Student: The target is a Rho termination factor N-terminal domain-containing protein from Clostridiaceae, and its sequence is MKETLNLLKITMDFLCSLEEEQLMDLKNGKAKLRIEYTKLKKKKSNKKDNIIDVCYNLELIKTREAAVDYLKSCNLSVNDLKIIAKEYNIPITSRDKKITLIEKIVEGIVGSKLRFDALLNK
Student: The starting binder is a nanobody, numbered like the target straight along the chain: QVQLVESGGGLVQAGDSLRVSCAGSGFISSFFYVGWFRQAPGKEREFVASIDVNRETEYADSVRGRFTISRDNAESMMYLQMNSLKPEDTAVYYCAALRYANRGPRREYGYDYWGQGTQVTVSS

Structure prediction before any mutation:
Amino acid sequence: MKETLNLLKITMDFLCSLEEEQLMDLKNGKAKLRIEYTKLKKKKSNKKDNIIDVCYNLELIKTREAAVDYLKSCNLSVNDLKIIAKEYNIPITSRDKKITLIEKIVEGIVGSKLRFDALLNK
Amino acid sequence: QVQLVESGGGLVQAGDSLRVSCAGSGFISSFFYVGWFRQAPGKEREFVASIDVNRETEYADSVRGRFTISRDNAESMMYLQMNSLKPEDTAVYYCAALRYANRGPRREYGYDYWGQGTQVTVSS
């Protein structure tokens, strides 16, 4: 009950902060609401990509090639990649190299979506 | 560490075309959005165009159909092809890069890195 009321207040405060045109765009489907995650505070992640934001980006990438290029460019450590794999229940071993982890993550996130979309003829 | 450098600005006549380029040092493929903004004298900086990692583009209404953005992650380059130029397009053009999709591409305050700008002047 308290969590639901707090979420309603957050949503109402956001909606009340919008201009009338923005509210109409949301109502008419010309705009969409999304959850944006804040960056983690006070960790060395200020010099590395935030893992939560990296995952958010990954879920929006539509091809395996773009996702591999993205992950290679993010300066993520092997440990960071293992955290991502664990979050998505992607099987890994302690000896997996960085490129192997990247490929497994891409297949687990983007590859699974592409196979699912193909089954739905999308 | 990331530096963006614009080039290709200049003086052209109304109706002309011009291509401006942005060279990125480092890994522009790690940026979900790359984009162009512009600032006319005495005005606020405004969104012009963006392109994401999926090659999906957005344009300000004032330039849609006339301007085309592209990105070349391998060469760390971004381009803005400007056709059918009007005097109203006169501005300093800035390239910008936005690392995370969660802020959206249209708000200047979401962008992490900015170039120094290149002047585009369109005369009658």
């Amino acid at each position: 009950m308290k969590e639901t009321l707090n979420l309603l207040k957050i949503t109402m405060d956001f909606l009340c902060s919008l201009e009338e045109e923005q509210l109409m765009d949301l109502k008419n489907g010309k705009a969409k609401l999304r959850i944006e995650y804040t960056k983690l505070k006070k960790k060395k992640s200020n010099k590395k990509d935030n893992i939560i934001d990296v995952c958010y980006n990954l879920e929006l990438i539509k091809t395996r090639e773009a996702a591999v290029d993205y992950l290679k460019s993010c300066n993520l450590s092997v440990n960071d990649l293992k955290i991502i794999a664990k979050e998505y229940n992607i099987p890994i071993t302690s000896r997996d190299k960085k490129i192997t982890l990247i490929e497994k993550i891409v297949e687990g996130i983007v590859g699974s979506k592409l196979r699912f979309d193909a089954l739905l003829n999308k | 560490q990331v530096q963006l450098v614009e080039s290709g600005g200049g003086l052209v006549q109304a109706g002309d075309s011009l291509r401006v380029s942005c060279a990125g040092s480092g890994f522009i493929s790690s940026f979900f959005y790359v984009g162009w903004f512009r600032q006319a004298p005495g005005k606020e900086r405004e969104f012009v165009a963006s392109i994401d990692v999926n090659r999906e583009t957005e344009y300000a209404d004032s330039v849609r159909g006339r301007f085309t953005i592209s990105r070349d992650n391998a060469e760390s380059m971004m381009y803005l092809q400007m056709n059918s130029l009007k005097p109203e397009d006169t501005a300093v053009y800035y390239c910008a890069a936005l690392r995370y999709a969660n802020r959206g591409p249209r708000r200047e305050y979401g962008y992490d890195y900015w170039g120094q700008g290149t002047q585009v002047t369109v005369s009658s």
Tutor: Every structure here is predicted, and each verdict on binding is computed from how the predicted interface scores, not measured at a bench.

Student: Each step makes substitutions in the reference, meaning the best design so far, which is now the starting one. The first step is S29L + N54Q, with S29 in CDR1 and N54 in CDR2. How does it fare?

Tutor: It is far less likely to bind than the reference, by the model, so the reference stays. In the reference, binder S29 hydrogen-bonds to target S73, while the side chain of N54 hydrogen-bonds to the backbone of target L60 and K62 and lies against I61 and K62. With both changed, the model finds no placement it trusts. Glutamine carries the same amide as asparagine on a longer side chain, so it may not fit the same spot, but S29L changes too and the blame can't be divided.

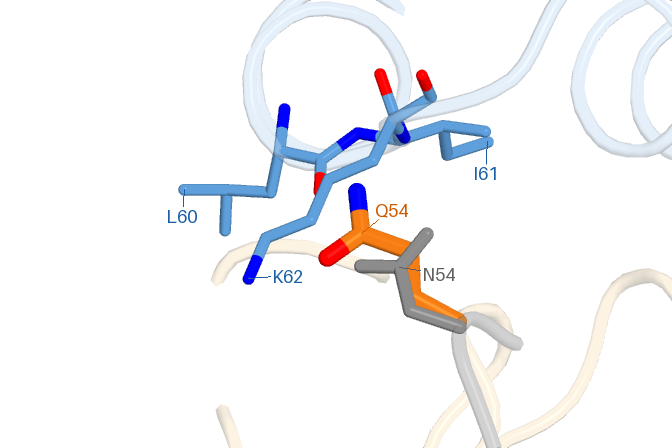
N54Q laid onto the earlier design's pose, with the old side chain gray, the new one orange and target residues L60, I61 and K62 blue. Only one of the repeated predictions is pictured each time, with dashes for its possible hydrogen bonds; the text counts only contacts that most of the models share.

Student: The next step is F32L + N54D + L98T + G110F. F32 is in CDR1, N54 in CDR2, and the other two in CDR3. What happens?

Tutor: By the model, this design is far less likely to bind, and the reference is unchanged. Binder F32 packs against target N57 and L60, and N54 holds the L60–K62 stretch as before. L98 and G110 have no steady contact with the target. The variant gives no dependable pose. Leucine is hydrophobic but has no aromatic ring, which may weaken the packing at 32, though four substitutions arrive together.

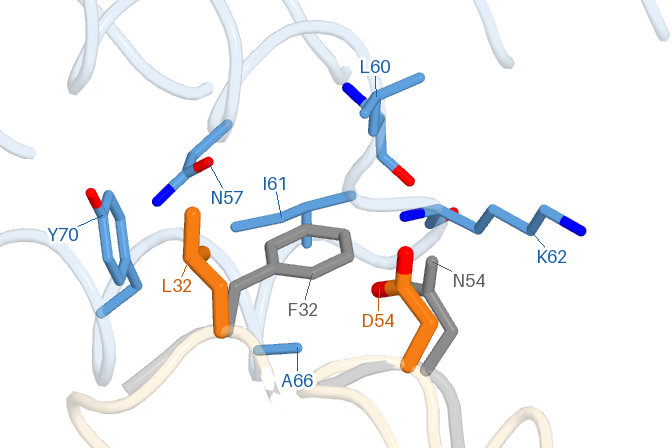
N54D and F32L laid onto the earlier design's pose, near target residues N57, L60, I61, K62, A66 and Y70.

Student: What about S29N + F32L + N54D + Y100W, which touches all three loops?

Tutor: Far less likely to bind, by the model; nothing is carried forward. Besides the contacts already described for S29, F32 and N54, CDR3 residue Y100 is in play. In the reference it hydrogen-bonds to target D49 and to the backbone of N50, and packs on D53. The model can't place the variant with confidence. N54D is puzzling on charge alone, since an acid near the positive K62 should not be repelled, so the contacts don't single out a cause.

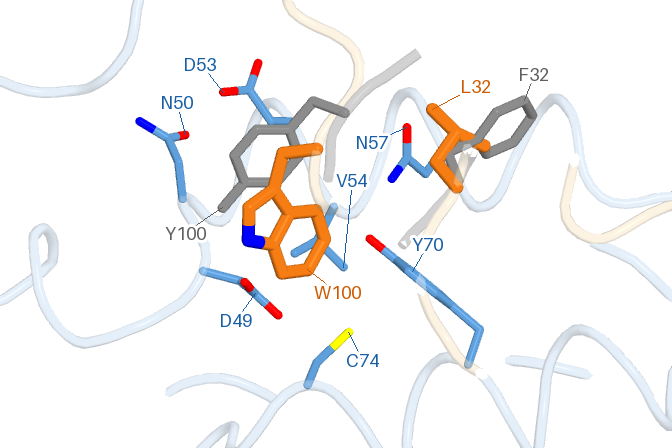
Y100W and F32L laid onto the earlier design's pose, near target residues D49, N50, D53, V54, N57, Y70 and C74.

Student: Now F32Y + V53G + R99M + Y100G. V53 is in CDR2, and R99 sits beside Y100 in CDR3. Is that better or worse?

Tutor: Worse by a wide margin: the model makes it far less likely to bind, and the reference stands. In the reference, binder V53 packs on target I61, and R99 forms a salt bridge with D49 and a backbone hydrogen bond to N57. F32 and Y100 have the contacts we have met. None of these can be read reliably in the variant. Glycine has no side chain to lay against I61, which is one plausible loss among four changes.

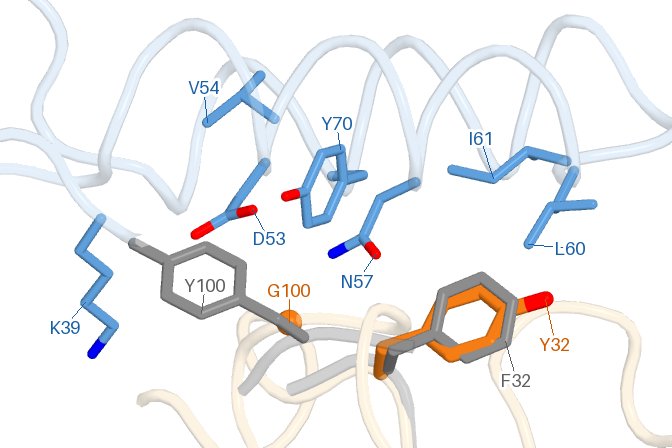
Y100G and F32Y laid onto the earlier design's pose, near target residues K39, D53, V54, N57, L60, I61 and Y70.

Student: F32H + N54Q is a smaller step. Where does it land?

Tutor: It too is far less likely to bind, by the model, so the starting design remains the reference. F32 gives up its place against target N57 and L60, N54 its hold on the backbone of L60 and K62, and no trustworthy pose replaces them. Histidine is aromatic but more polar than phenylalanine, perhaps a poorer partner for the hydrophobic L60. The pairing with N54Q leaves that unproven.

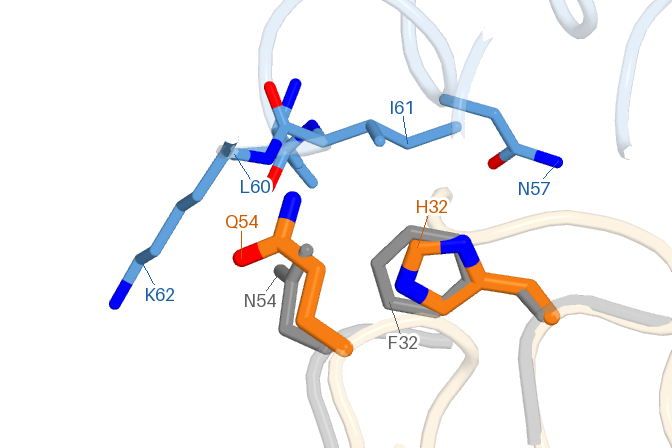
N54Q and F32H laid onto the earlier design's pose, near target residues N57, L60, I61 and K62.

Student: The next step is Y100Q + R103Y, both in CDR3. What does the model say?

Tutor: This design is more likely to bind, by the model, and it becomes the new reference with both substitutions kept. The contacts don't explain why. Q100 still packs on target D53 but no longer makes the hydrogen bonds Y100 made to D49 and to the backbone of N50. Position 103 has no steady target contact before or after. The binder's pose also shifts, so the gain may come from the overall fit, and neither substitution can claim it alone.

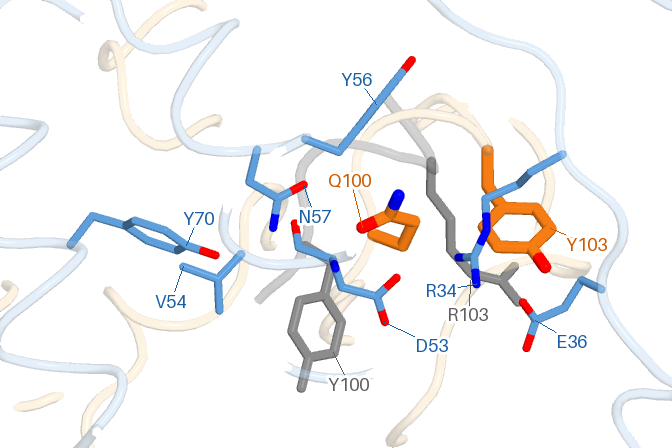
Y100Q and R103Y, near target residues R34, E36, D53, V54, Y56, N57 and Y70.

Student: On this new reference, consider F27L + F32Q in CDR1 with R107Y + Y109A in CDR3. How does that go?

Tutor: The model rates it far less likely to bind, and the reference keeps Q100 and Y103 without these changes. Binder F27 packs on target S73, and F32 on N57 and L60. Y109 only grazes E36 and K39, and R107 has no steady contact. The variant yields no reliable pose. Glutamine puts a polar group where F32 met the hydrophobic L60, a likely handicap, but not one this step isolates.

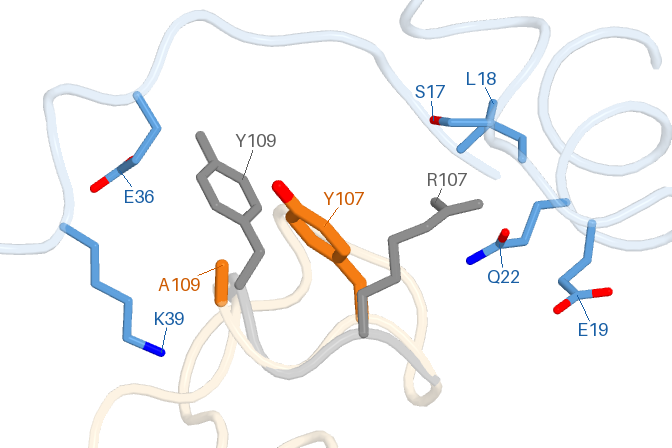
R107Y and Y109A laid onto the earlier design's pose, near target residues S17, L18, E19, Q22, E36 and K39.

Student: Then there is F32L + E58Y + N102Q + G104M, with E58 in CDR2 and both N102 and G104 in CDR3. What is the result?

Tutor: Again far less likely to bind, by the model, and none of the four is kept. In the current reference, binder N102 packs on target Y56 and F32 has its usual neighbors, whereas E58 and G104 lack steady contacts. The variant's pose is too uncertain to compare. F32L once more removes an aromatic ring, which could matter, but N102Q alters a contact residue as well.

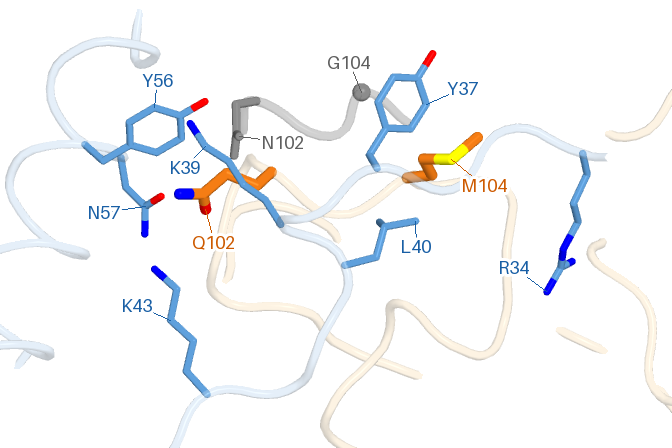
N102Q and G104M, near target residues R34, Y37, K39, L40, K43, Y56 and N57.

Student: What does V53I + N102Y + G104N + G110S do? That is one CDR2 position and three in CDR3.

Tutor: By the model, it is far more likely to bind, so all four substitutions go into the new reference. I53 still packs on target I61 and now reaches Y70 too. Y102 keeps the packing on Y56 and adds packing on D53 and a hydrogen bond to it. N104 and S110 make no steady contact, like the glycines they replace. The larger side chains at 53 and 102 plausibly help by covering more of the target, but the pose shifts and no variant separates the four.

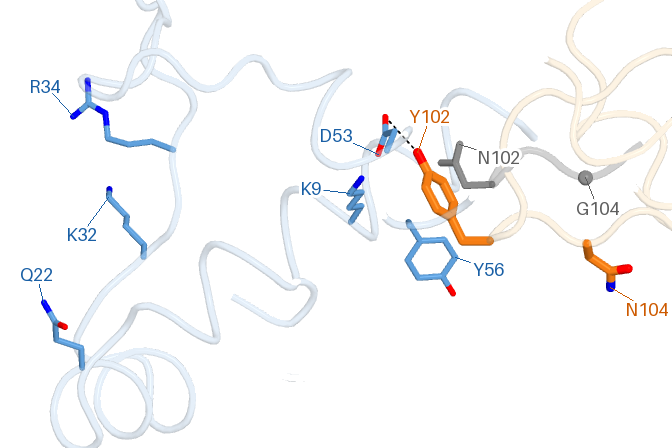
N102Y and G104N, near target residues K9, Q22, K32, R34, D53 and Y56.

Student: From there, take S30N + Y102W + Y109R + D112E. S30 is in CDR1 and the rest are in CDR3. Better or worse?

Tutor: Far less likely to bind, by the model, even though this time the pose is clear enough to read. The reference is unchanged. S30 packs on target S73 and hydrogen-bonds to it through its own backbone. N30 keeps both, adds packing on Y70, and gains a side-chain hydrogen bond to the backbone of S73. W102 still packs on D53 and Y56 but loses the hydrogen bond to D53. Positions 109 and 112 have no steady contact either way. That lost bond may contribute, yet it hardly accounts for so large a drop.

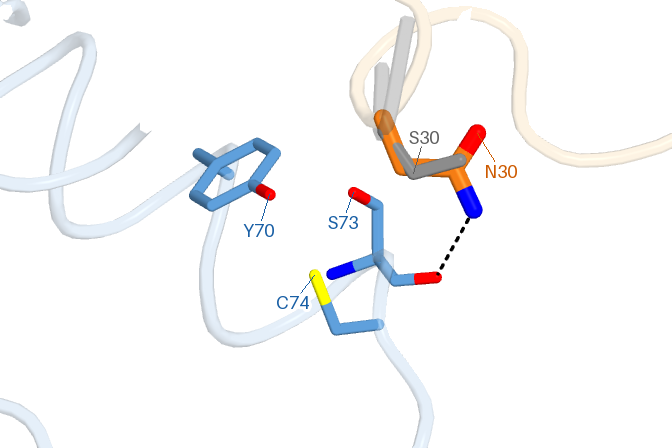
S30N, near target residues Y70, S73 and C74.

Student: Next is I53T + E56W in CDR2 with Y103R + S110N in CDR3. What comes of it?

Tutor: The model finds it far less likely to bind, so the reference holds. Binder I53 packs on target I61 and Y70, and E56 forms a salt bridge with K62. Y103 and S110 have no steady contact. The variant has no pose worth trusting. Tryptophan carries no charge, so it can't replace E56 in that salt bridge, a probable cost, though I53T may add its own.

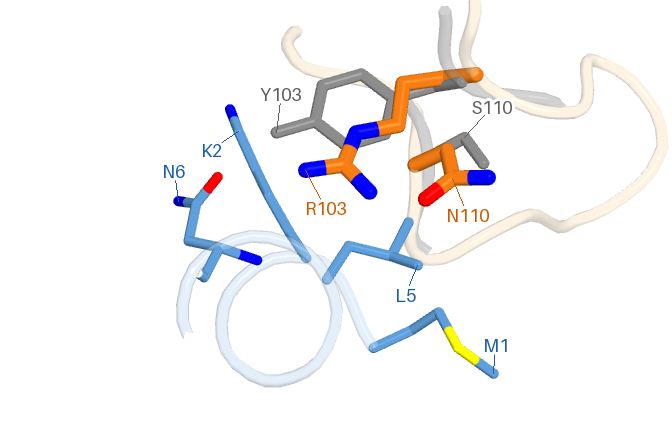
Y103R and S110N laid onto the earlier design's pose, near target residues M1, K2, L5 and N6.

Student: How about I53V + N54D + Y103R + Y109S? Two of those restore starting residues.

Tutor: They do, V53 and R103, yet the design is far less likely to bind, by the model, and the reference stays put. I53 gives up packing on target I61 and Y70, and N54 its side-chain bonds to the backbone of L60 and K62 and its packing on K62. Y103 and Y109 have no steady contacts to lose. The predicted pose is unreliable. Valine is smaller than isoleucine and may cover less, but N54D changes at the same time.

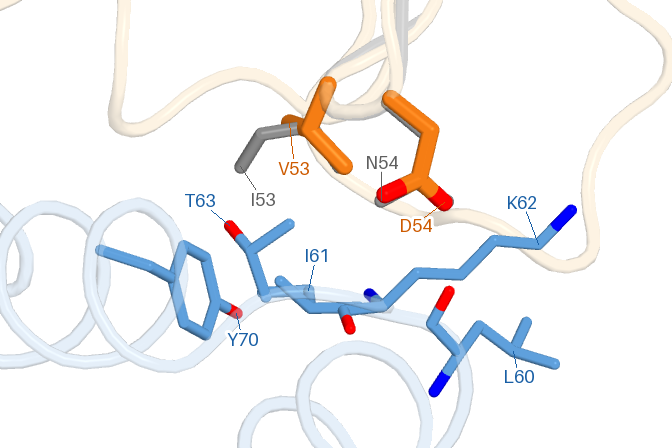
N54D and I53V laid onto the earlier design's pose, near target residues L60, I61, K62, T63 and Y70.

Student: And F32H + I53F + Y102F + D112S, which spans all three loops?

Tutor: It is far less likely to bind, by the model, and nothing carries over. Three contact residues change: F32 against target N57 and L60, I53 against I61 and Y70, and Y102 against D53 and Y56. D112 has no steady contact. The model settles on no convincing pose. Phenylalanine lacks tyrosine's hydroxyl, so F102 can't make the side-chain hydrogen bond to D53. That may hurt, but it is one change of several.

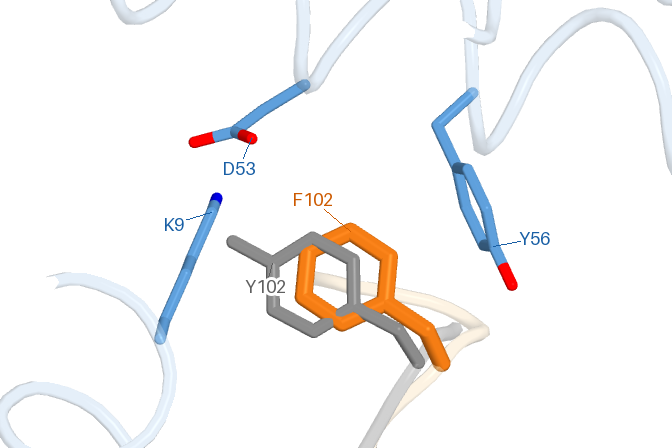
Y102F laid onto the earlier design's pose, near target residues K9, D53 and Y56.

Student: What of S29W + F32E in CDR1, N54S in CDR2 and Y109W in CDR3?

Tutor: The design becomes far less likely to bind, by the model, leaving the reference as it was. There, S29 now packs on target D69, F32 on N57 and L60, and N54 holds the backbone of L60 and K62. Y109 is without steady contact. The variant can't be placed confidently. A negative charge at 32 is a poor match for the hydrophobic L60, a reasonable suspect among the four.

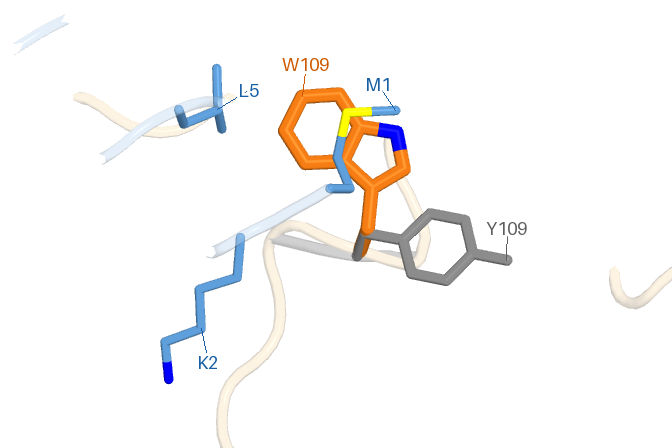
Y109W laid onto the earlier design's pose, near target residues M1, K2 and L5.

Student: Then S30D + R99V + Q100K + Y102H, one position in CDR1 and three in CDR3. How does it compare?

Tutor: Far less likely to bind, by the model, so the reference stays, though the shifted pose can be read. D30 still packs on target S73 but loses the backbone hydrogen bond. V99 keeps its backbone bond to N57. K100 still packs on D53 and gains a salt bridge with it. H102 loses its bond and packing at D53 and has only a marginal touch on Y56. Elsewhere, binder A101 now packs on N57, while F27 leaves S73. The weakened contacts at 102 probably outweigh the new salt bridge, but the step doesn't isolate them.

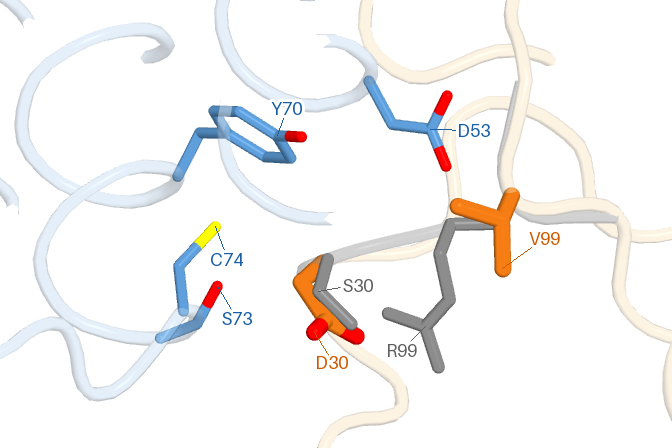
S30D and R99V, with the old binder laid onto the new pose, near target residues D53, Y70, S73 and C74.

Student: Now N54W + Y102I, in CDR2 and CDR3. What is the verdict?

Tutor: By the model it is far less likely to bind, and neither substitution is kept. N54 loses its side-chain bonds to the backbone of target L60 and K62, Y102 its bond and packing at D53 and its packing on Y56, and no confident arrangement takes their place. Isoleucine can't hydrogen-bond through its side chain, so the D53 bond must go. N54W may do as much harm.

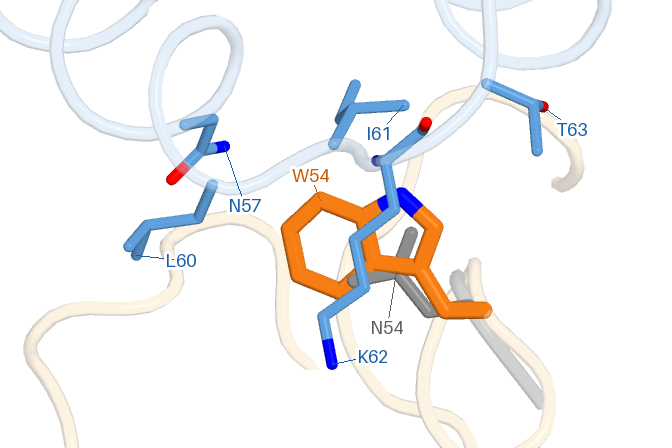
N54W laid onto the earlier design's pose, near target residues N57, L60, I61, K62 and T63.

Student: Which design stands as the best?

Tutor: The reference carrying V53I, Y100Q, N102Y, R103Y, G104N and S110 in place of G110. The model makes it far more likely to bind than the start, with moderate confidence in its interface. Its sequence is QVQLVESGGGLVQAGDSLRVSCAGSGFISSFFYVGWFRQAPGKEREFVASIDINRETEYADSVRGRFTISRDNAESMMYLQMNSLKPEDTAVYYCAALRQAYYNPRREYSYDYWGQGTQVTVSS

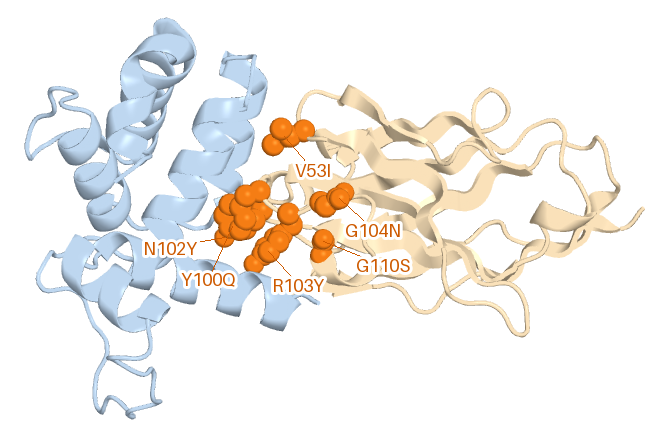
The whole final complex, with the target pale blue, the binder pale orange and the side chains that differ from the start as orange spheres.

Student: So what does this target want from a binder?

Tutor: The predictions favor a hydrophobic aromatic at 32, against target N57 and L60. Phenylalanine stays, and every design with leucine, tyrosine, histidine, glutamine or glutamate there falls far behind. At 54 they favor asparagine, whose side chain bonds to the backbone of L60 and K62; glutamine, aspartate, serine and tryptophan all appear only in losing designs. At 53, isoleucine suits I61 and Y70, while glycine, threonine, valine and phenylalanine come with losses. At 102, tyrosine both packs on D53 and Y56 and bonds to D53, and no tested replacement keeps all of that in a readable pose.

Around these, an acid at 56 pairs with the positive K62, and the small serines at 29 and 30 sit near D69 and S73. Position 100 is less demanding than it looks: glutamine arrives with a gain despite losing tyrosine's hydrogen bonds. R99 keeps a backbone bond to N57, which valine also keeps.

What to avoid, on these predictions, is polar or charged groups at 32, a lost side chain at 53, and trading away N54 or Y102 for an extra contact elsewhere. The doubt is that substitutions always come in groups, so these are patterns, not proofs. Positions 103, 104 and 110 change in the improving steps without touching the target steadily, and their share of the gain is unknown.